Mutating a nanobody against a Dabb family protein

The target was a Dabb family protein from Actinomycetaceae, possibly a single domain of it.

Target sequence: MLRHVVMWKISADKLGSNAVREDVAERLSAELRALVGVVPGIIDLQAGPNCMNDEENWDFGLVVDFEDEEALRNYAVHPAHLEVVKQIRAVVSARVAVDFKF

Starting nanobody, numbered sequentially along the chain: QVQLQESGGGLVQAGGSLRLSCTVSGRSLILTYLGWFRQAAGKGREFVAAMSWLTGDTYHTDSVKGRFTISKDSAKNTMYLQMNSLKPEDTAVYYCAHKERLLLDFGEGGFDNWGQGTQVTVSS

Every structure and outcome described here was predicted by computation, and none was measured.

The first variant, L31Q+Y59R+L102H, was predicted to be severely damaging. In the starting binder, L31 in CDR1 lay against target R27 and L28, while Y59 in CDR2 only grazed target E83. L102 in CDR3 touched target E31 and Q87 and made a backbone hydrogen bond to E31. The variant could not be placed reliably on the target. Making two buried-looking leucine contacts more polar may have weakened the packing, but no single mutation could be blamed.

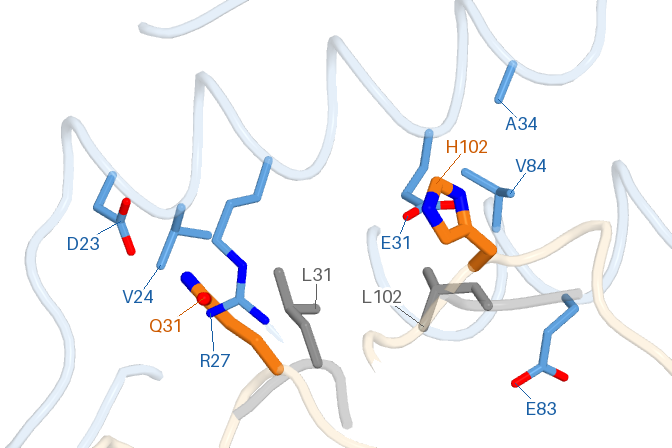
L102H and L31Q overlaid on the earlier pose near target V24, R27, E31 and E83, with old side chains gray, new ones orange and target residues blue. The close-ups each come from a single predicted structure, whose polar contacts are dashed; the discussion ignores those that don't recur across predictions.

L103M, in CDR3, was predicted to be tolerated, with no net change. The leucine had brushed target V38 and A80, and the methionine brushed only V38, while binder L31 picked up a contact with target V24. Exchanging hydrophobic side chains at so light a contact apparently mattered little. The starting design remained the incumbent, the best design so far.

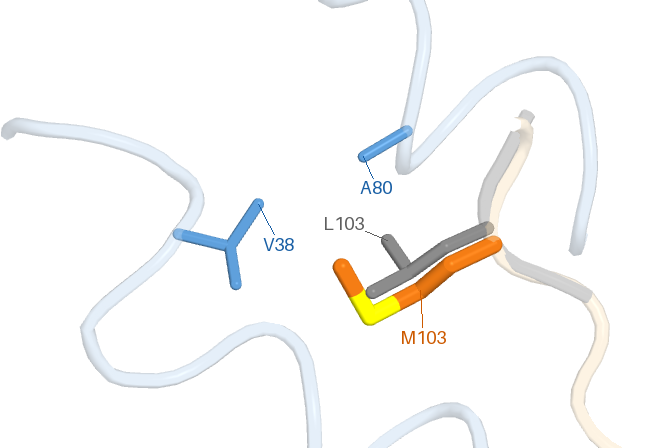
L103M beside target V38 and A80.

L103I was also predicted to be neutral and was not kept. The isoleucine made no lasting contact with the target, which suggested that the leucine's light contacts had contributed little.

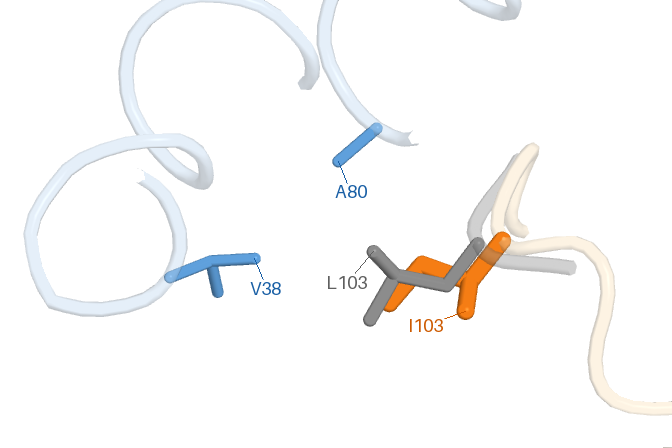
L103I beside target V38 and A80.

For R101Y, in CDR3, the prediction was damaging. The arginine had formed a salt bridge with target E31, on a helix, and with tyrosine no dependable pose emerged. An uncharged ring cannot pair with a carboxylate as arginine does, which probably explained the decline.

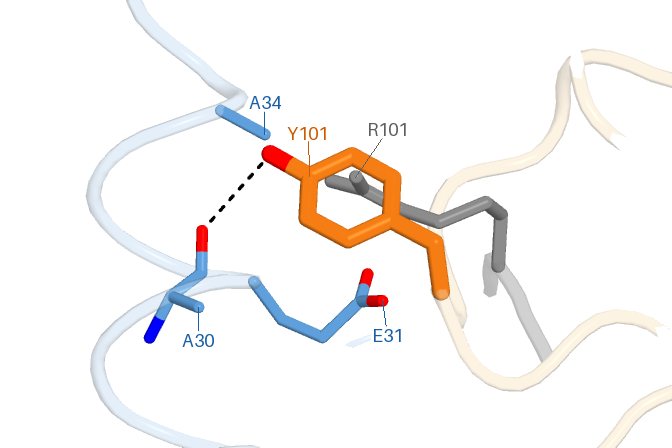
R101Y near target A30, E31 and A34.

The CDR1 mutation R27Q was predicted to be tolerated, leaving the design about level with the incumbent. Binder R27 had sat close to the target's own R27, and the glutamine made no steady contact. Removing a like charge might have been expected to help, but this repulsion seemed to cost little, and the arginine stayed.

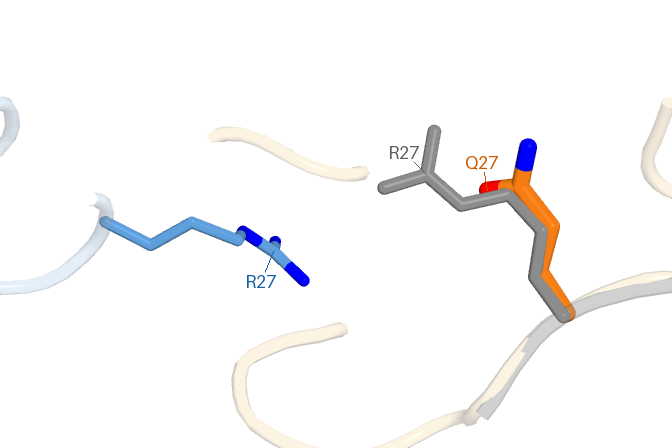
Binder mutation R27Q near target R27.

Y59W was predicted to be advantageous. The CDR2 tyrosine had only skimmed target E83, and the tryptophan had no persistent target contact, so the contacts did not explain the gain. The larger ring may have supported neighboring binder residues. This variant became the incumbent.

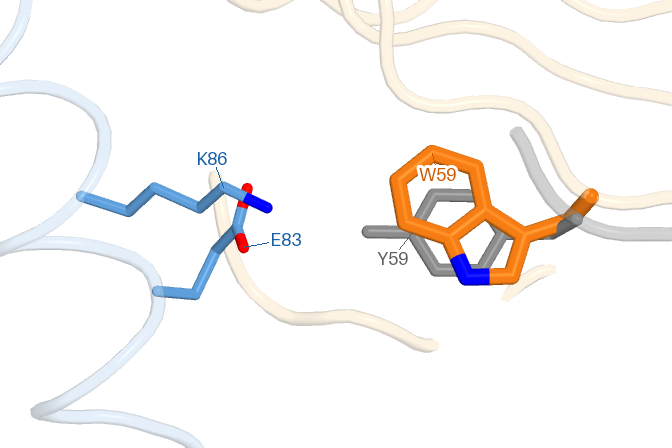
Y59W near target E83 and K86.

The combination S28K+S52D+R101F was predicted to be highly damaging. Binder S28 had rested on target N18, S52 in CDR2 had hydrogen-bonded to target Q87, and R101 had paired with target E31. No credible pose was found for the variant. Losing the salt bridge was a plausible cause, given R101Y, although either newly charged residue could have added to the harm.

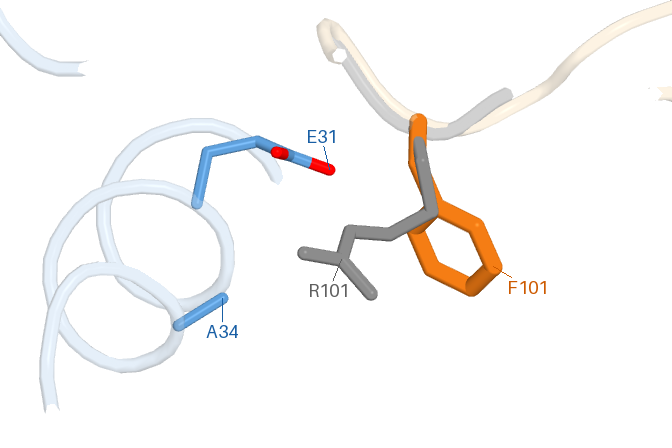
R101F overlaid on the earlier pose, with target E31 and A34.

Y33L+L102M+L103I likewise proved severely damaging in the prediction, and its placement was uncertain. Binder Y33, in CDR1, had both packed against target E83 and hydrogen-bonded to it, and a leucine side chain cannot make that bond. Methionine may also have fitted less well than L102 against target E31 and Q87. Since L103I alone had been tolerated, suspicion fell mainly on the other two mutations.

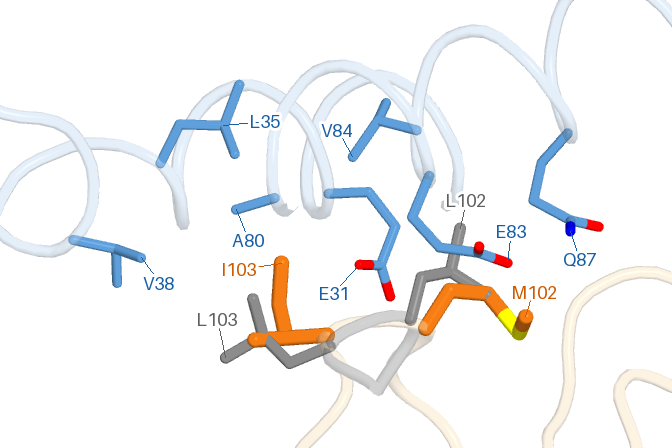
L102M and L103I near target E31, V38, A80, E83 and Q87.

S28E+L104P+G109E was predicted to be advantageous. In CDR1, the new E28 extended the serine's contact with target N18 to include A19. In CDR3, P104 lay against target E83 as the leucine had, and position 109 lacked a steady target contact both before and after. Elsewhere, binder E100 gained a salt bridge with target R27 and binder R101 gained a hydrogen bond to the backbone of target A34, although the two R27 residues still lay close together.

Proline restricts the backbone and removing glycine reduces its freedom, so CDR3 may have settled into a more suitable shape. The credit could not be divided among the mutations, and all three passed into the new incumbent.

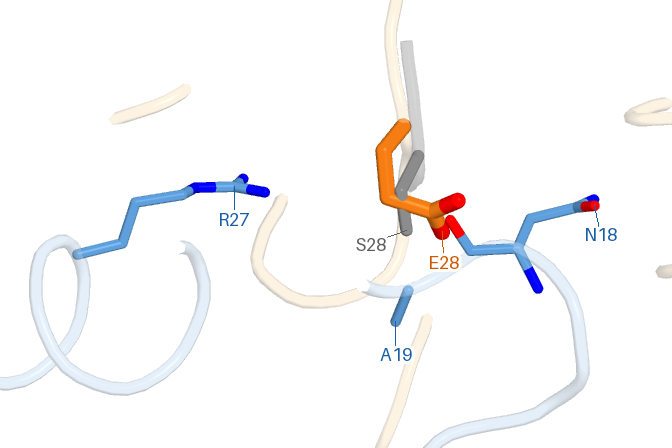
S28E beside target N18, A19 and R27.

The prediction for E28S+L31D+Y33F was strongly damaging, with no reliable pose. The reversion removed the glutamate that had touched target N18 and A19. Binder L31 had nestled against target V24, R27 and L28, with a backbone hydrogen bond to R27, and a short, charged aspartate seemed ill suited to that largely hydrophobic patch. Phenylalanine kept the ring of binder Y33 but lacked the hydroxyl for bonding to target E83. Any of these changes could have contributed.

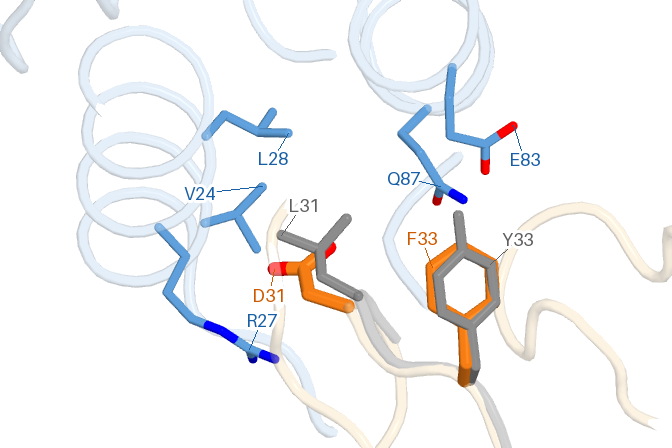
L31D and Y33F overlaid on the earlier pose, with target V24, R27, L28, E83 and Q87.

D57Y, in CDR2, was predicted to be very damaging by itself. The aspartate had lain against target K86 and formed a salt bridge with it, despite the nearby negative charge of target E83. With the bulky, neutral tyrosine, the binder had no well-defined position. The attraction to the lysine probably outweighed any repulsion from the glutamate.

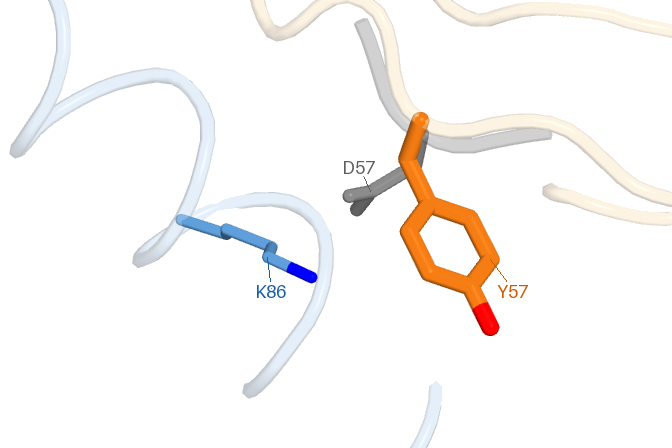
D57Y overlaid on the earlier pose, with target K86.

R27W+D57L+R101N was also predicted to be severely damaging and yielded no trustworthy pose. It removed the like charge near target R27, but also the charges that had paired binder D57 with target K86 and binder R101 with target E31. Asparagine was probably too short to reach the backbone of target A34 as the arginine had. The result agreed with the single mutations at 57 and 101, and left the tryptophan's own effect unknown.

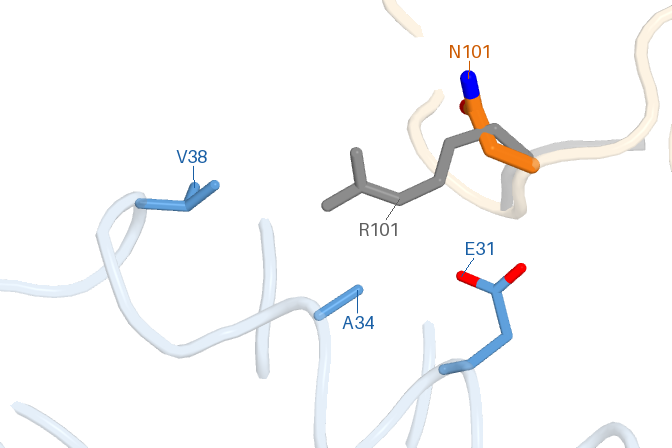
R101N overlaid on the earlier pose, with target E31, A34 and V38.

Y33W was predicted to do great damage. Where the tyrosine had packed and hydrogen-bonded against target E83, the tryptophan made only glancing contact. Binder R101 also lost its bond to the backbone of target A34. An aromatic ring alone was apparently insufficient, and the larger one may have disturbed the fit nearby.

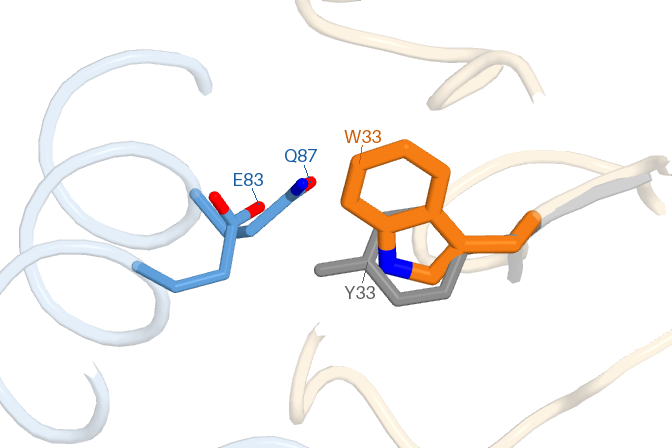
Y33W beside target E83 and Q87.

With Y33Q the prediction was again heavily damaging, and no convincing pose remained. Glutamine can donate a hydrogen bond, but it is shorter and more flexible than tyrosine. Taken with Y33W, this suggested that target E83 was best met by a ring of the right size holding a hydroxyl in place.

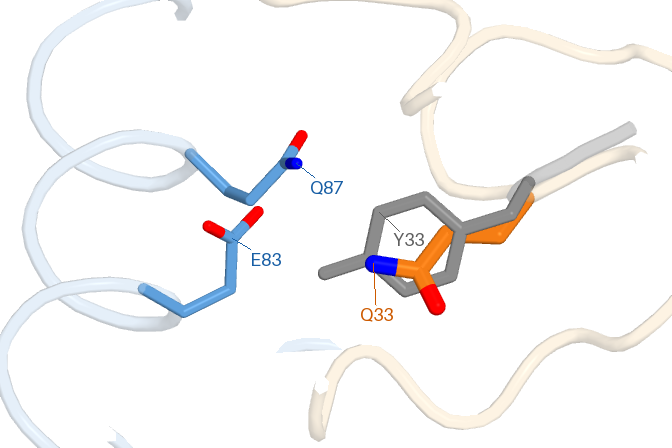
Y33Q beside target E83 and Q87.

The CDR1 mutation I30L was predicted to be advantageous. Isoleucine had contacted target L15 and A19, whereas leucine contacted only L15, and binder E100 gained a backbone hydrogen bond to target R27. Moving the side-chain branch away from the backbone may have eased the fit while preserving the hydrophobic contact. The variant took over as the incumbent.

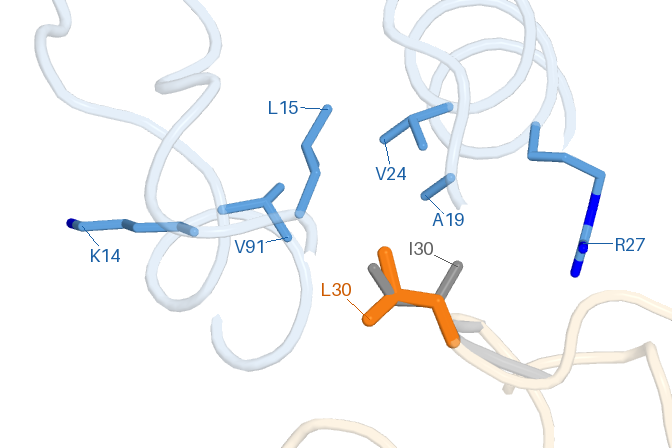
I30L among target K14, L15, A19, V24, R27 and V91.

R101Y, applied to this incumbent, was predicted to be severely damaging. The arginine here held both the salt bridge to target E31 and the hydrogen bond to the backbone of target A34, and the tyrosine variant again could not be positioned with confidence. The accumulated improvements had apparently not made the arginine dispensable.

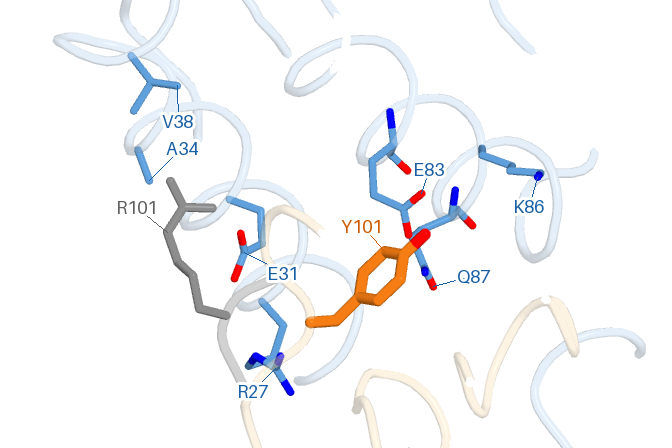
R101Y overlaid on the earlier pose, with target residues including R27, E31, A34 and V38.

The best design overall therefore carried S28E+I30L+Y59W+L104P+G109E. It was predicted to be far better than the starting nanobody, although its modelled interface was only moderately certain.

Final sequence: QVQLQESGGGLVQAGGSLRLSCTVSGRELLLTYLGWFRQAAGKGREFVAAMSWLTGDTWHTDSVKGRFTISKDSAKNTMYLQMNSLKPEDTAVYYCAHKERLLPDFGEEGFDNWGQGTQVTVSS

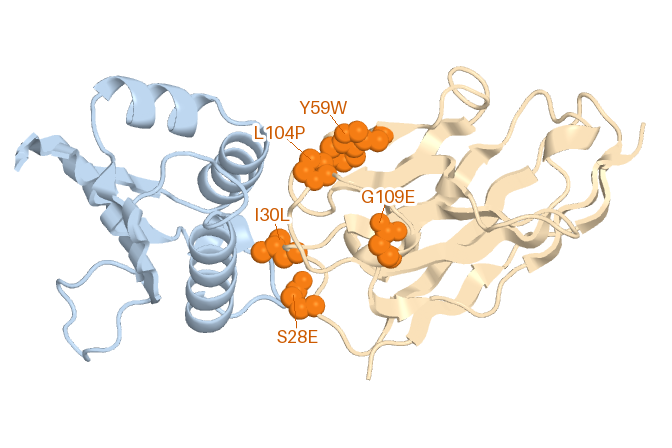
The final complex, with the target pale blue, the binder pale orange and the side chains that differ from the start as orange spheres.

Against this target, the predictions favored three polar anchors on the binder: arginine at 101 for target E31 and the A34 backbone, aspartate at 57 for target K86, and tyrosine at 33 for target E83. Every variant that altered one of them was predicted to be damaging. Binder E100 added a salt bridge to target R27, and S52 a hydrogen bond to target Q87.

Around these anchors, the predictions favored leucine at binder position 30 against target L15. The best model also kept binder L31 against target V24, R27 and L28, L102 against target E31 and Q87, and L54 and T55 along the target helix from K86 to V91. The evidence for these was weaker, because 31, 52 and 102 were changed only in combinations, and 54, 55 and 100 were never changed. Tryptophan at 59 was favored, as were E28, P104 and E109 as a group, while binder positions 27 and 103 accepted modest substitutions without benefit. The predictions argued against neutralizing the charges at 57 or 101, against replacing Y33 even with another aromatic residue and, more tentatively, against polar side chains at 31 and 102.